Side-chain changes in an antibody against a bacterial DUF2007 protein

An asparagine in a loop, beside a surface formed by helices, marks this site on a bacterial DUF2007 domain-containing protein. The binder is an antibody Fv with a heavy chain (HC) and a light chain (LC). Every structure here, and every gain, loss or tie, is computed rather than measured.

Target: MELVTIFRAFNAVEAQLVRSRLDAANFHAVVTHELSALSMDGYALAVGGILVQVPAEEASEAKEFLKASDEPQA

Starting design: VH: QVQLVQSGAEVKKPGASVKVSCKAFGYTFTDGVIHWVRQAPGQGLEWVGWINPNTGYTQYAQKFQGRVTMTRDTSISTAYMELSRLRSDDTAVYYCARFEAKKFGFDIWGQGTMVTVSS VL: DIQMTQSPSSVSASVGDRVTIACRASESVGKYLNWYQQRPGKAPQLLIYAATNLESGVPSRFSGSGSGTDFTLTINSLQPEDFATYYCQQVLQLPLTFGGGTKLEIK

Modelled complex:
């Protein structure tokens, strides 16, 4: 099914923590590294970054789940 | 229809290891995550850890870190929990349970496996 | 870790009575609170999920309420089969944690 971004992480450790917390609740989360063109100011991470995605049918509940807590620790 | 069937009761001496199995029936084993929960006699429920049967990814409660290993064999739809360096306060019924995302909870539990640790 | 506190730890009641059981979380868990029923010698069974929703096959005499930190399980018109131990559980953060249980006994 189509994947939807529900969280943008600053780094790989944060992405893995979010993914694992979703995974433990049986969301089908994946981490995707967004390939982005470098800008002249070098803020590629801030533009694309590391995405945590779930199937579209899970996205609404997954977003609500993440909002209910502080940053997940996994 | 849908059920988790666990291995039989075990009696162990302190310092030994135990491996409990949890076989899934009636659903696609790799579609659900499996959590393990234990209950000491006359006590409440304590979370041990979980495994994703599809990927094999695991996390354990801190008190079991270093002593517990959770694995699975997808060819026989079976999850395993191994607890090593057993001590008397590990005596408990050990449950496997399926986490259902639509309910955010354990909708199917195994029947439990009594592990008794005594000298 | 989110600590779950149940009260009372036990209650004696008669068939036909109304019973309420409280569960408090040490920090907000939103709606992510479940209730389980455990009969002697049996595995726990899901009773209520997401604080207020009855699991399939659970009689309407059971109801759940609350959100955030304070939750209540209510059993109206107790039946003989309701004498069991009840546990709340938060499912927002790992480690998943359970309340200490409330044993409901025949008076």
């Amino acid at each position: 099914m189509e994947l939807v971004t529900i969280f943008r992480a600053f780094n790989a450790v944060e992405a893995q923590l979010v993914r694992s917390r979703l995974d433990a609740a049986n969301f089908h989360a994946v981490v995707t590294h967004e390939l982005s063109a470098l800008s002249m100011d070098g803020y590629a991470l801030a533009v694309g970054g590391i995405l945590v995605q779930v199937p579209a049918e899970e996205a609404s509940e997954a977003k609500e789940f993440l909002k209910a807590s502080d940053e997940p620790q996994a | 229809q849908v059920q988790l069937v666990q291995s039989g009761a075990e009696v162990k001496k302190p310092g030994a290891s135990v491996k409990v199995s949890c076989k899934a029936f009636g659903y696609t084993f790799t579609d659900g995550v499996i959590h393990w929960v234990r209950q000491a006699p006359g006590q409440g429920l304590e979370w041990v850890g979980w495994i994703n049967p599809n990927t094999g990814y695991t996390q354990y409660a801190q008190k079991f870190q270093g002593r517990v290993t959770m694995t699975r064999d997808t060819s026989i739809s079976t999850a395993y929990m191994e607890l090593s360096r057993l001590r008397s306060d590990d005596t408990a019924v050990y449950y496997c349970a399926r986490f259902e995302a639509k309910k955010f909870g354990f909708d199917i539990w195994g029947q439990g496996t009594m592990v008794t640790v005594s000298s | 870790d989110i600590q779950m506190t149940q009260s009372p730890s036990s209650v004696s009641a008669s068939v036909g009575d109304r019973v309420t059981i409280a569960c408090r979380a040490s920090e907000s868990v939103g709606k992510y609170l479940n209730w389980y029923q455990q009969r002697p010698g049996k595995a726990p069974q899901l009773l209520i999920y997401a604080a207020t929703n009855l699991e399939s096959g659970v009689p309407s005499r059971f109801s759940g309420s609350g959100s955030g930190t304070d939750f209540t399980l209510t059993i109206n018109s107790l039946q003989p089969e309701d004498f069991a131990t009840y546990y709340c559980q938060q499912v927002l953060q790992l480690p998943l944690t359970f309340g200490g249980g409330t044993k409901l006994e025949i008076k």

Numbering is sequential along each chain, and residues without an HC or LC label belong to the target. Each variant is made from and compared with the working design, the best so far.

HC Gln59, in CDR-H2, only grazes target Ser20. What does HC Gln59Asn do?

Result: The variant ranks far lower, with no reliable bound model. The amide survives on a shorter side chain, and so faint a contact does not explain the loss.

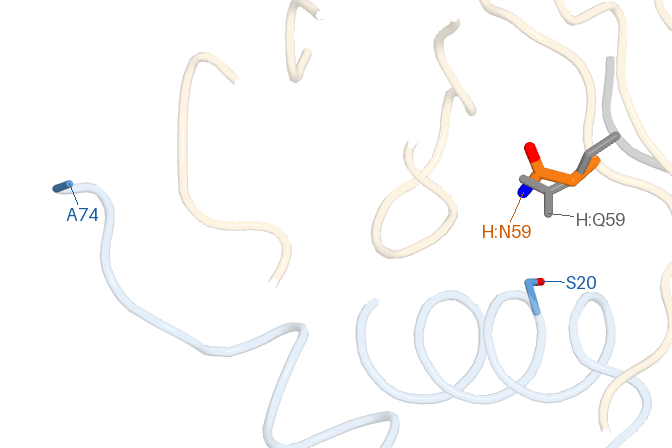
HC Gln59Asn is shown near target Ser20 and Ala74, with the old side chain gray, the new one orange and target residues blue. Here and below, any dashes link polar atoms that lie close in one sampled model; the discussion ignores those that don't recur across predictions.

HC Phe104, in CDR-H3, rests against target Phe27, Glu61 and Phe65. How does HC Phe104Gly fare?

Result: It is expected to be a much weaker binder, and its placement is uncertain. Removing the side chain probably leaves a gap beside the target's phenylalanines.

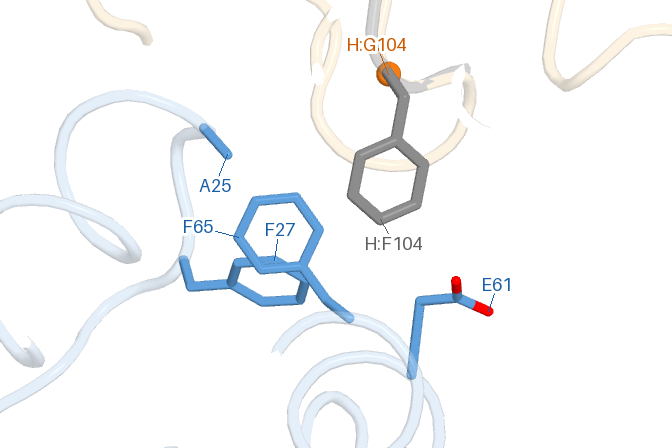
HC Phe104Gly is overlaid on the earlier pose, near target Phe27, Glu61 and Phe65.

HC His35, in CDR-H1, touches target Ala24 and hydrogen-bonds to its backbone. What follows from HC His35Ile?

Result: The change is predicted to impair binding severely, and no convincing complex emerges. Isoleucine's side chain cannot form that hydrogen bond, a likely cause.

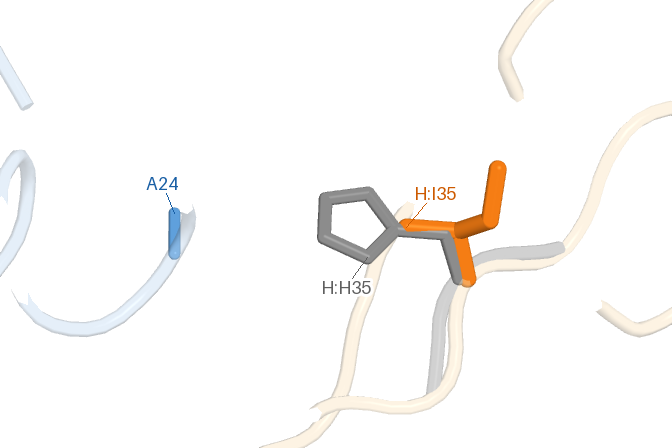
HC His35Ile is overlaid on the earlier pose, beside target Ala24.

HC Gly32, in CDR-H1, brushes target Asn26, while the backbone of LC Val91, in CDR-L3, hydrogen-bonds to Arg21. What about HC Gly32Pro + LC Val91Ala?

Result: The pair ranks higher and becomes the working design. The proline still just brushes Asn26, and the alanine grazes Phe65. Elsewhere, HC Asp31 gains a hydrogen bond to His28, the HC Val33 backbone bonds to Asn26, and LC Glu27 meets Gln73. Neither change can be credited alone.

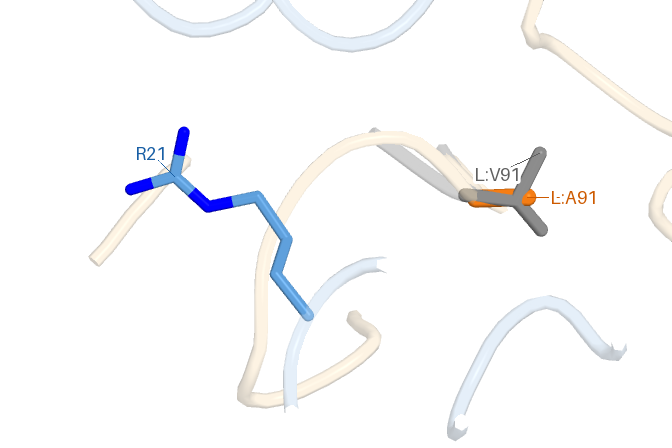
LC Val91Ala is shown beside target Arg21.

HC Ala101, in CDR-H3, lies against target Asn26. How does HC Ala101Arg compare?

Result: It is predicted to bind more tightly and is carried forward. The arginine lies along Asn26, Phe27 and Glu58, hydrogen-bonds to Asn26 through its backbone, and forms salt bridges with Glu58 and Glu61. Other contacts shift, but the gain probably comes from a long, positive side chain reaching these acidic residues.

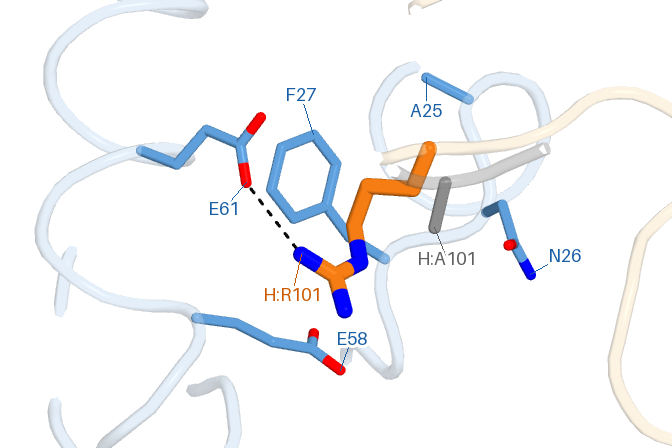
HC Ala101Arg is shown with target Asn26, Phe27, Glu58 and Glu61.

HC Glu100, in CDR-H3, skims target Asn26, and the LC Ala91 backbone now hydrogen-bonds to Arg21. What does HC Glu100Tyr + LC Ala91Tyr do?

Result: The pair is predicted to weaken binding greatly. HC Tyr100 makes no lasting target contact, while LC Tyr91 touches Ala25 and bonds to the Ala24 backbone in place of Arg21. HC His35 loses its packing against Ala24, which suggests crowding, though either change could be responsible.

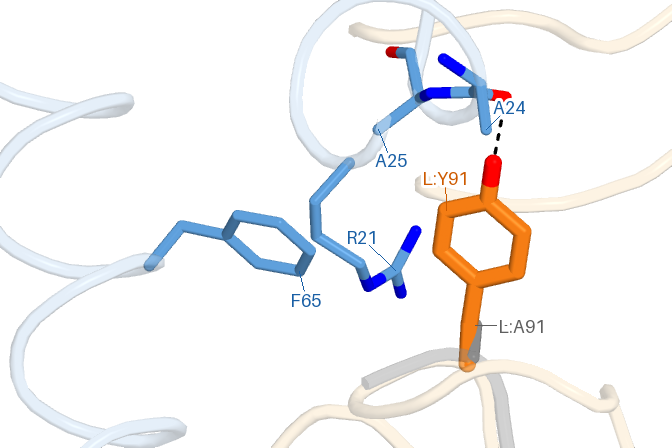
LC Ala91Tyr is shown with target Arg21, Ala24, Ala25 and Phe65.

LC Glu27, in CDR-L1, now scarcely reaches target Gln73. Where does LC Glu27Tyr rank?

Result: It ranks about the same and is not kept. The tyrosine finds no stable partner on the target, suggesting a peripheral position.

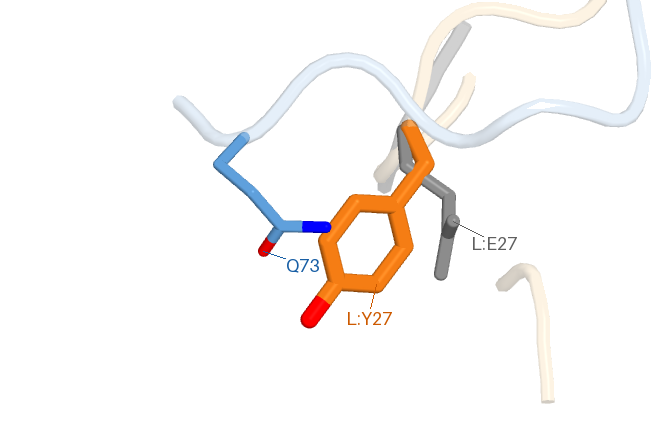
LC Glu27Tyr is shown near target Gln73.

LC Tyr32, in CDR-L1, sits against target Phe65 and Ala68. What happens with LC Tyr32Phe?

Result: The variant is predicted to bind far more weakly. The ring keeps its partners, while HC hydrogen bonds around Asn26 rearrange. The missing hydroxyl may matter, since this tyrosine hydrogen-bonds to Glu61 and the Phe65 backbone in the starting design, but the working design's contacts do not explain the drop.

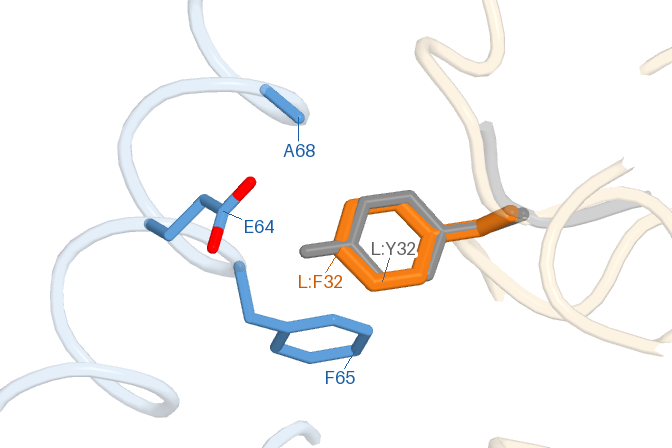
LC Tyr32Phe is shown with target Glu64, Phe65 and Ala68.

How does LC Glu27Thr fare, replacing the glutamate that grazes target Gln73?

Result: Predicted binding is essentially unchanged, and glutamate stays. Threonine also lacks a persistent target contact, so this side chain seems to contribute little.

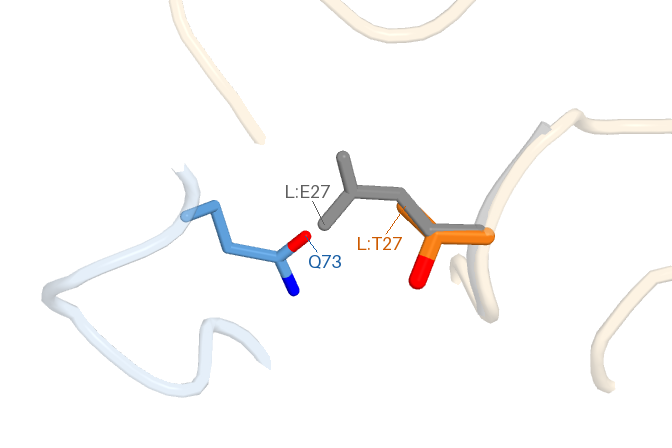
LC Glu27Thr is shown near target Gln73.

HC Arg101 touches target Asn26 and Phe27 and pairs with Glu58 and Glu61. What does HC Arg101Lys do?

Result: It ranks lower. Lysine keeps the Asn26 packing and the Glu58 salt bridge but loses Phe27 and Glu61. Arginine's broad guanidinium group probably spans the glutamates better than a compact amine can.

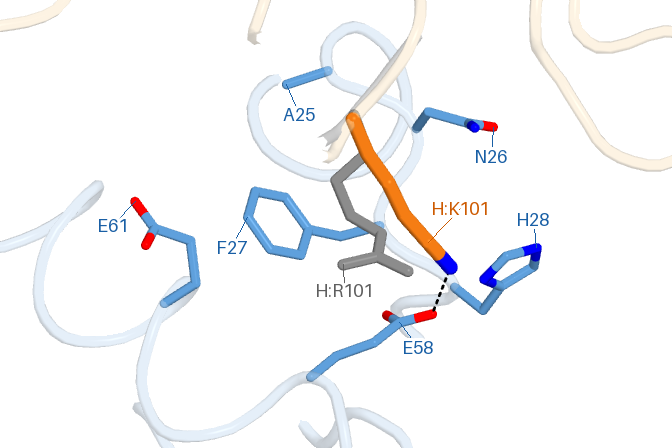
HC Arg101Lys is shown with target Asn26, Phe27, Glu58 and Glu61.

LC Leu92, in CDR-L3, nestles against target Phe65, Ala68 and Ser69, its backbone hydrogen-bonded to Arg21. What follows from LC Leu92Val?

Result: A much weaker binder is expected, with no dependable bound arrangement. Valine is shorter and branches nearer the backbone, so it may fall short of this patch.

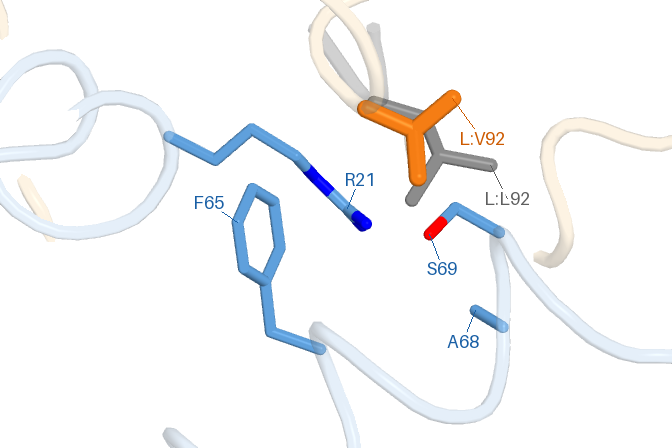
LC Leu92Val is shown with target Arg21, Phe65, Ala68 and Ser69.

HC Phe104 now contacts target Ala25, Phe27, Glu61 and Phe65. How does HC Phe104Lys compare?

Result: It ranks far lower and cannot be placed with confidence. Although Glu61 is near, the patch is mostly nonpolar, and burying a charge there is probably costly.

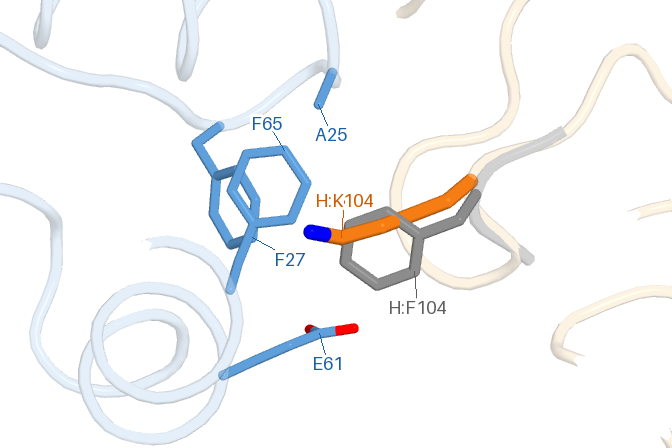
HC Phe104Lys is overlaid on the earlier pose, near target Ala25, Phe27, Glu61 and Phe65.

HC Val33, in CDR-H1, touches target Asn26, and LC Leu94, in CDR-L3, touches Arg21 and Ala24. What about HC Val33Ile + LC Leu94Tyr?

Result: Together they are predicted to impair binding sharply, leaving no trustworthy model of the complex. Both side chains grow and may overfill the interface, but their effects cannot be separated.

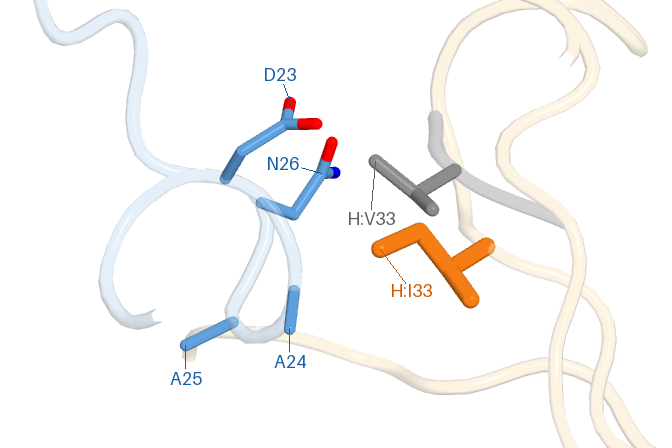
HC Val33Ile is shown with target Asp23, Ala24, Ala25 and Asn26.

HC Trp50, in CDR-H2, covers target Ser20, Asp23 and Ala24. What happens with HC Trp50Leu?

Result: The variant is predicted to bind much more weakly, and its position is unresolved. Leucine probably cannot cover this helix as the broad indole ring does.

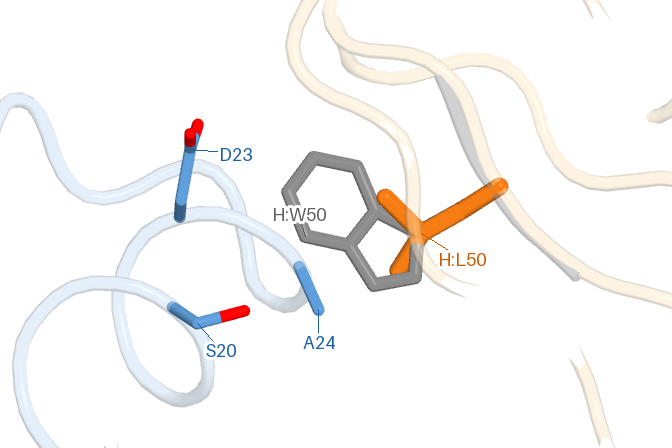
HC Trp50Leu is overlaid on the earlier pose, near target Ser20, Asp23 and Ala24.

Where does LC Leu92Trp rank, replacing the leucine that meets target Arg21, Phe65, Ala68 and Ser69?

Result: It ranks far lower, without a credible bound model. Since smaller valine also fares badly, fit appears to matter more than hydrophobicity alone.

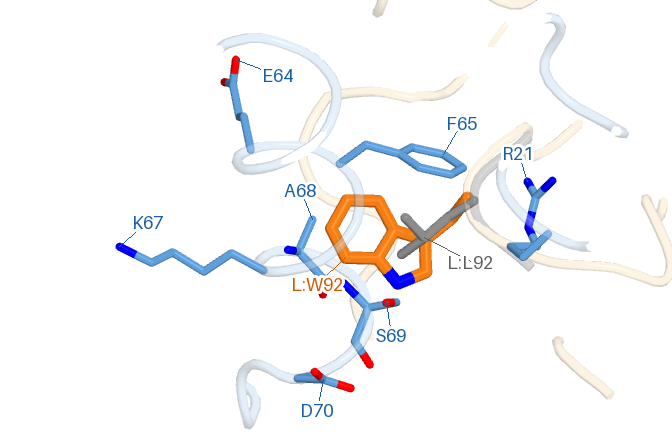
LC Leu92Trp is overlaid on the earlier pose, near target Arg21, Phe65, Ala68 and Ser69.

HC Pro32 makes only glancing contact with target Asn26. What does HC Pro32Ala do?

Result: The ranking is about level, and proline stays. Alanine touches Asn26 just as lightly, while neighboring hydrogen bonds shift. The earlier paired gain therefore seems not to require proline specifically.

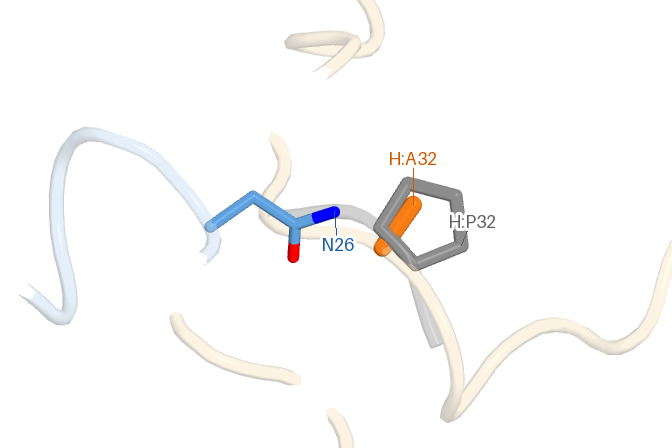
HC Pro32Ala is shown beside target Asn26.

How does HC Phe104Ile fare, replacing the ring that lies against target Ala25, Phe27, Glu61 and Phe65?

Result: The change is predicted to strengthen binding and joins the working design. Isoleucine keeps Phe27 and Phe65 but gives up Ala25 and Glu61, while HC Tyr57 takes over Ser20 from HC Trp50. Alongside the glycine and lysine variants, this suggests a need for nonpolar bulk, aromatic or not. The contacts leave unclear why isoleucine outranks phenylalanine.

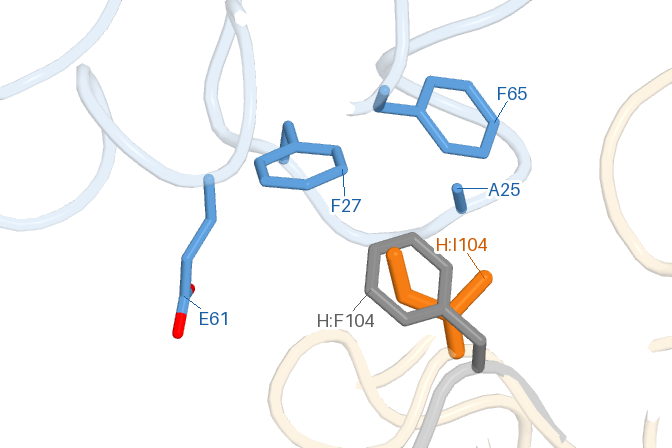
HC Phe104Ile is shown with target Ala25, Phe27, Glu61 and Phe65.

The best design overall carries HC Gly32Pro + HC Ala101Arg + HC Phe104Ile + LC Val91Ala. It ranks far higher than the start, and its interface is predicted with moderate confidence.

Final design: VH: QVQLVQSGAEVKKPGASVKVSCKAFGYTFTDPVIHWVRQAPGQGLEWVGWINPNTGYTQYAQKFQGRVTMTRDTSISTAYMELSRLRSDDTAVYYCARFERKKIGFDIWGQGTMVTVSS VL: DIQMTQSPSSVSASVGDRVTIACRASESVGKYLNWYQQRPGKAPQLLIYAATNLESGVPSRFSGSGSGTDFTLTINSLQPEDFATYYCQQALQLPLTFGGGTKLEIK

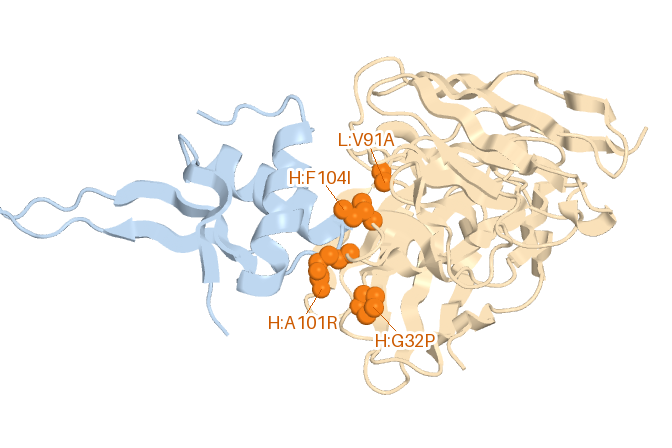
The final complex shows the target in pale blue, the binder in pale orange and side chains that differ from the start as orange spheres.

The predictions favor a nonpolar side chain at HC 104, preferably isoleucine, against target Phe27 and Phe65, and arginine at HC 101 running past Asn26 to Glu58 and Glu61. Around Ala24, they favor the hydrogen bond of HC His35 and the broad ring of HC Trp50. Against Phe65 and Ala68, they favor LC Leu92 and LC Tyr32 with its hydroxyl. LC 27 tolerates tyrosine or threonine, and HC 32 tolerates alanine.

The predictions disfavor glycine or lysine at HC 104, resizing LC Leu92 and, for unclear reasons, shortening HC Gln59. Larger residues at HC 33, HC 100, LC 91 and LC 94 also look risky, though that evidence comes only from paired changes.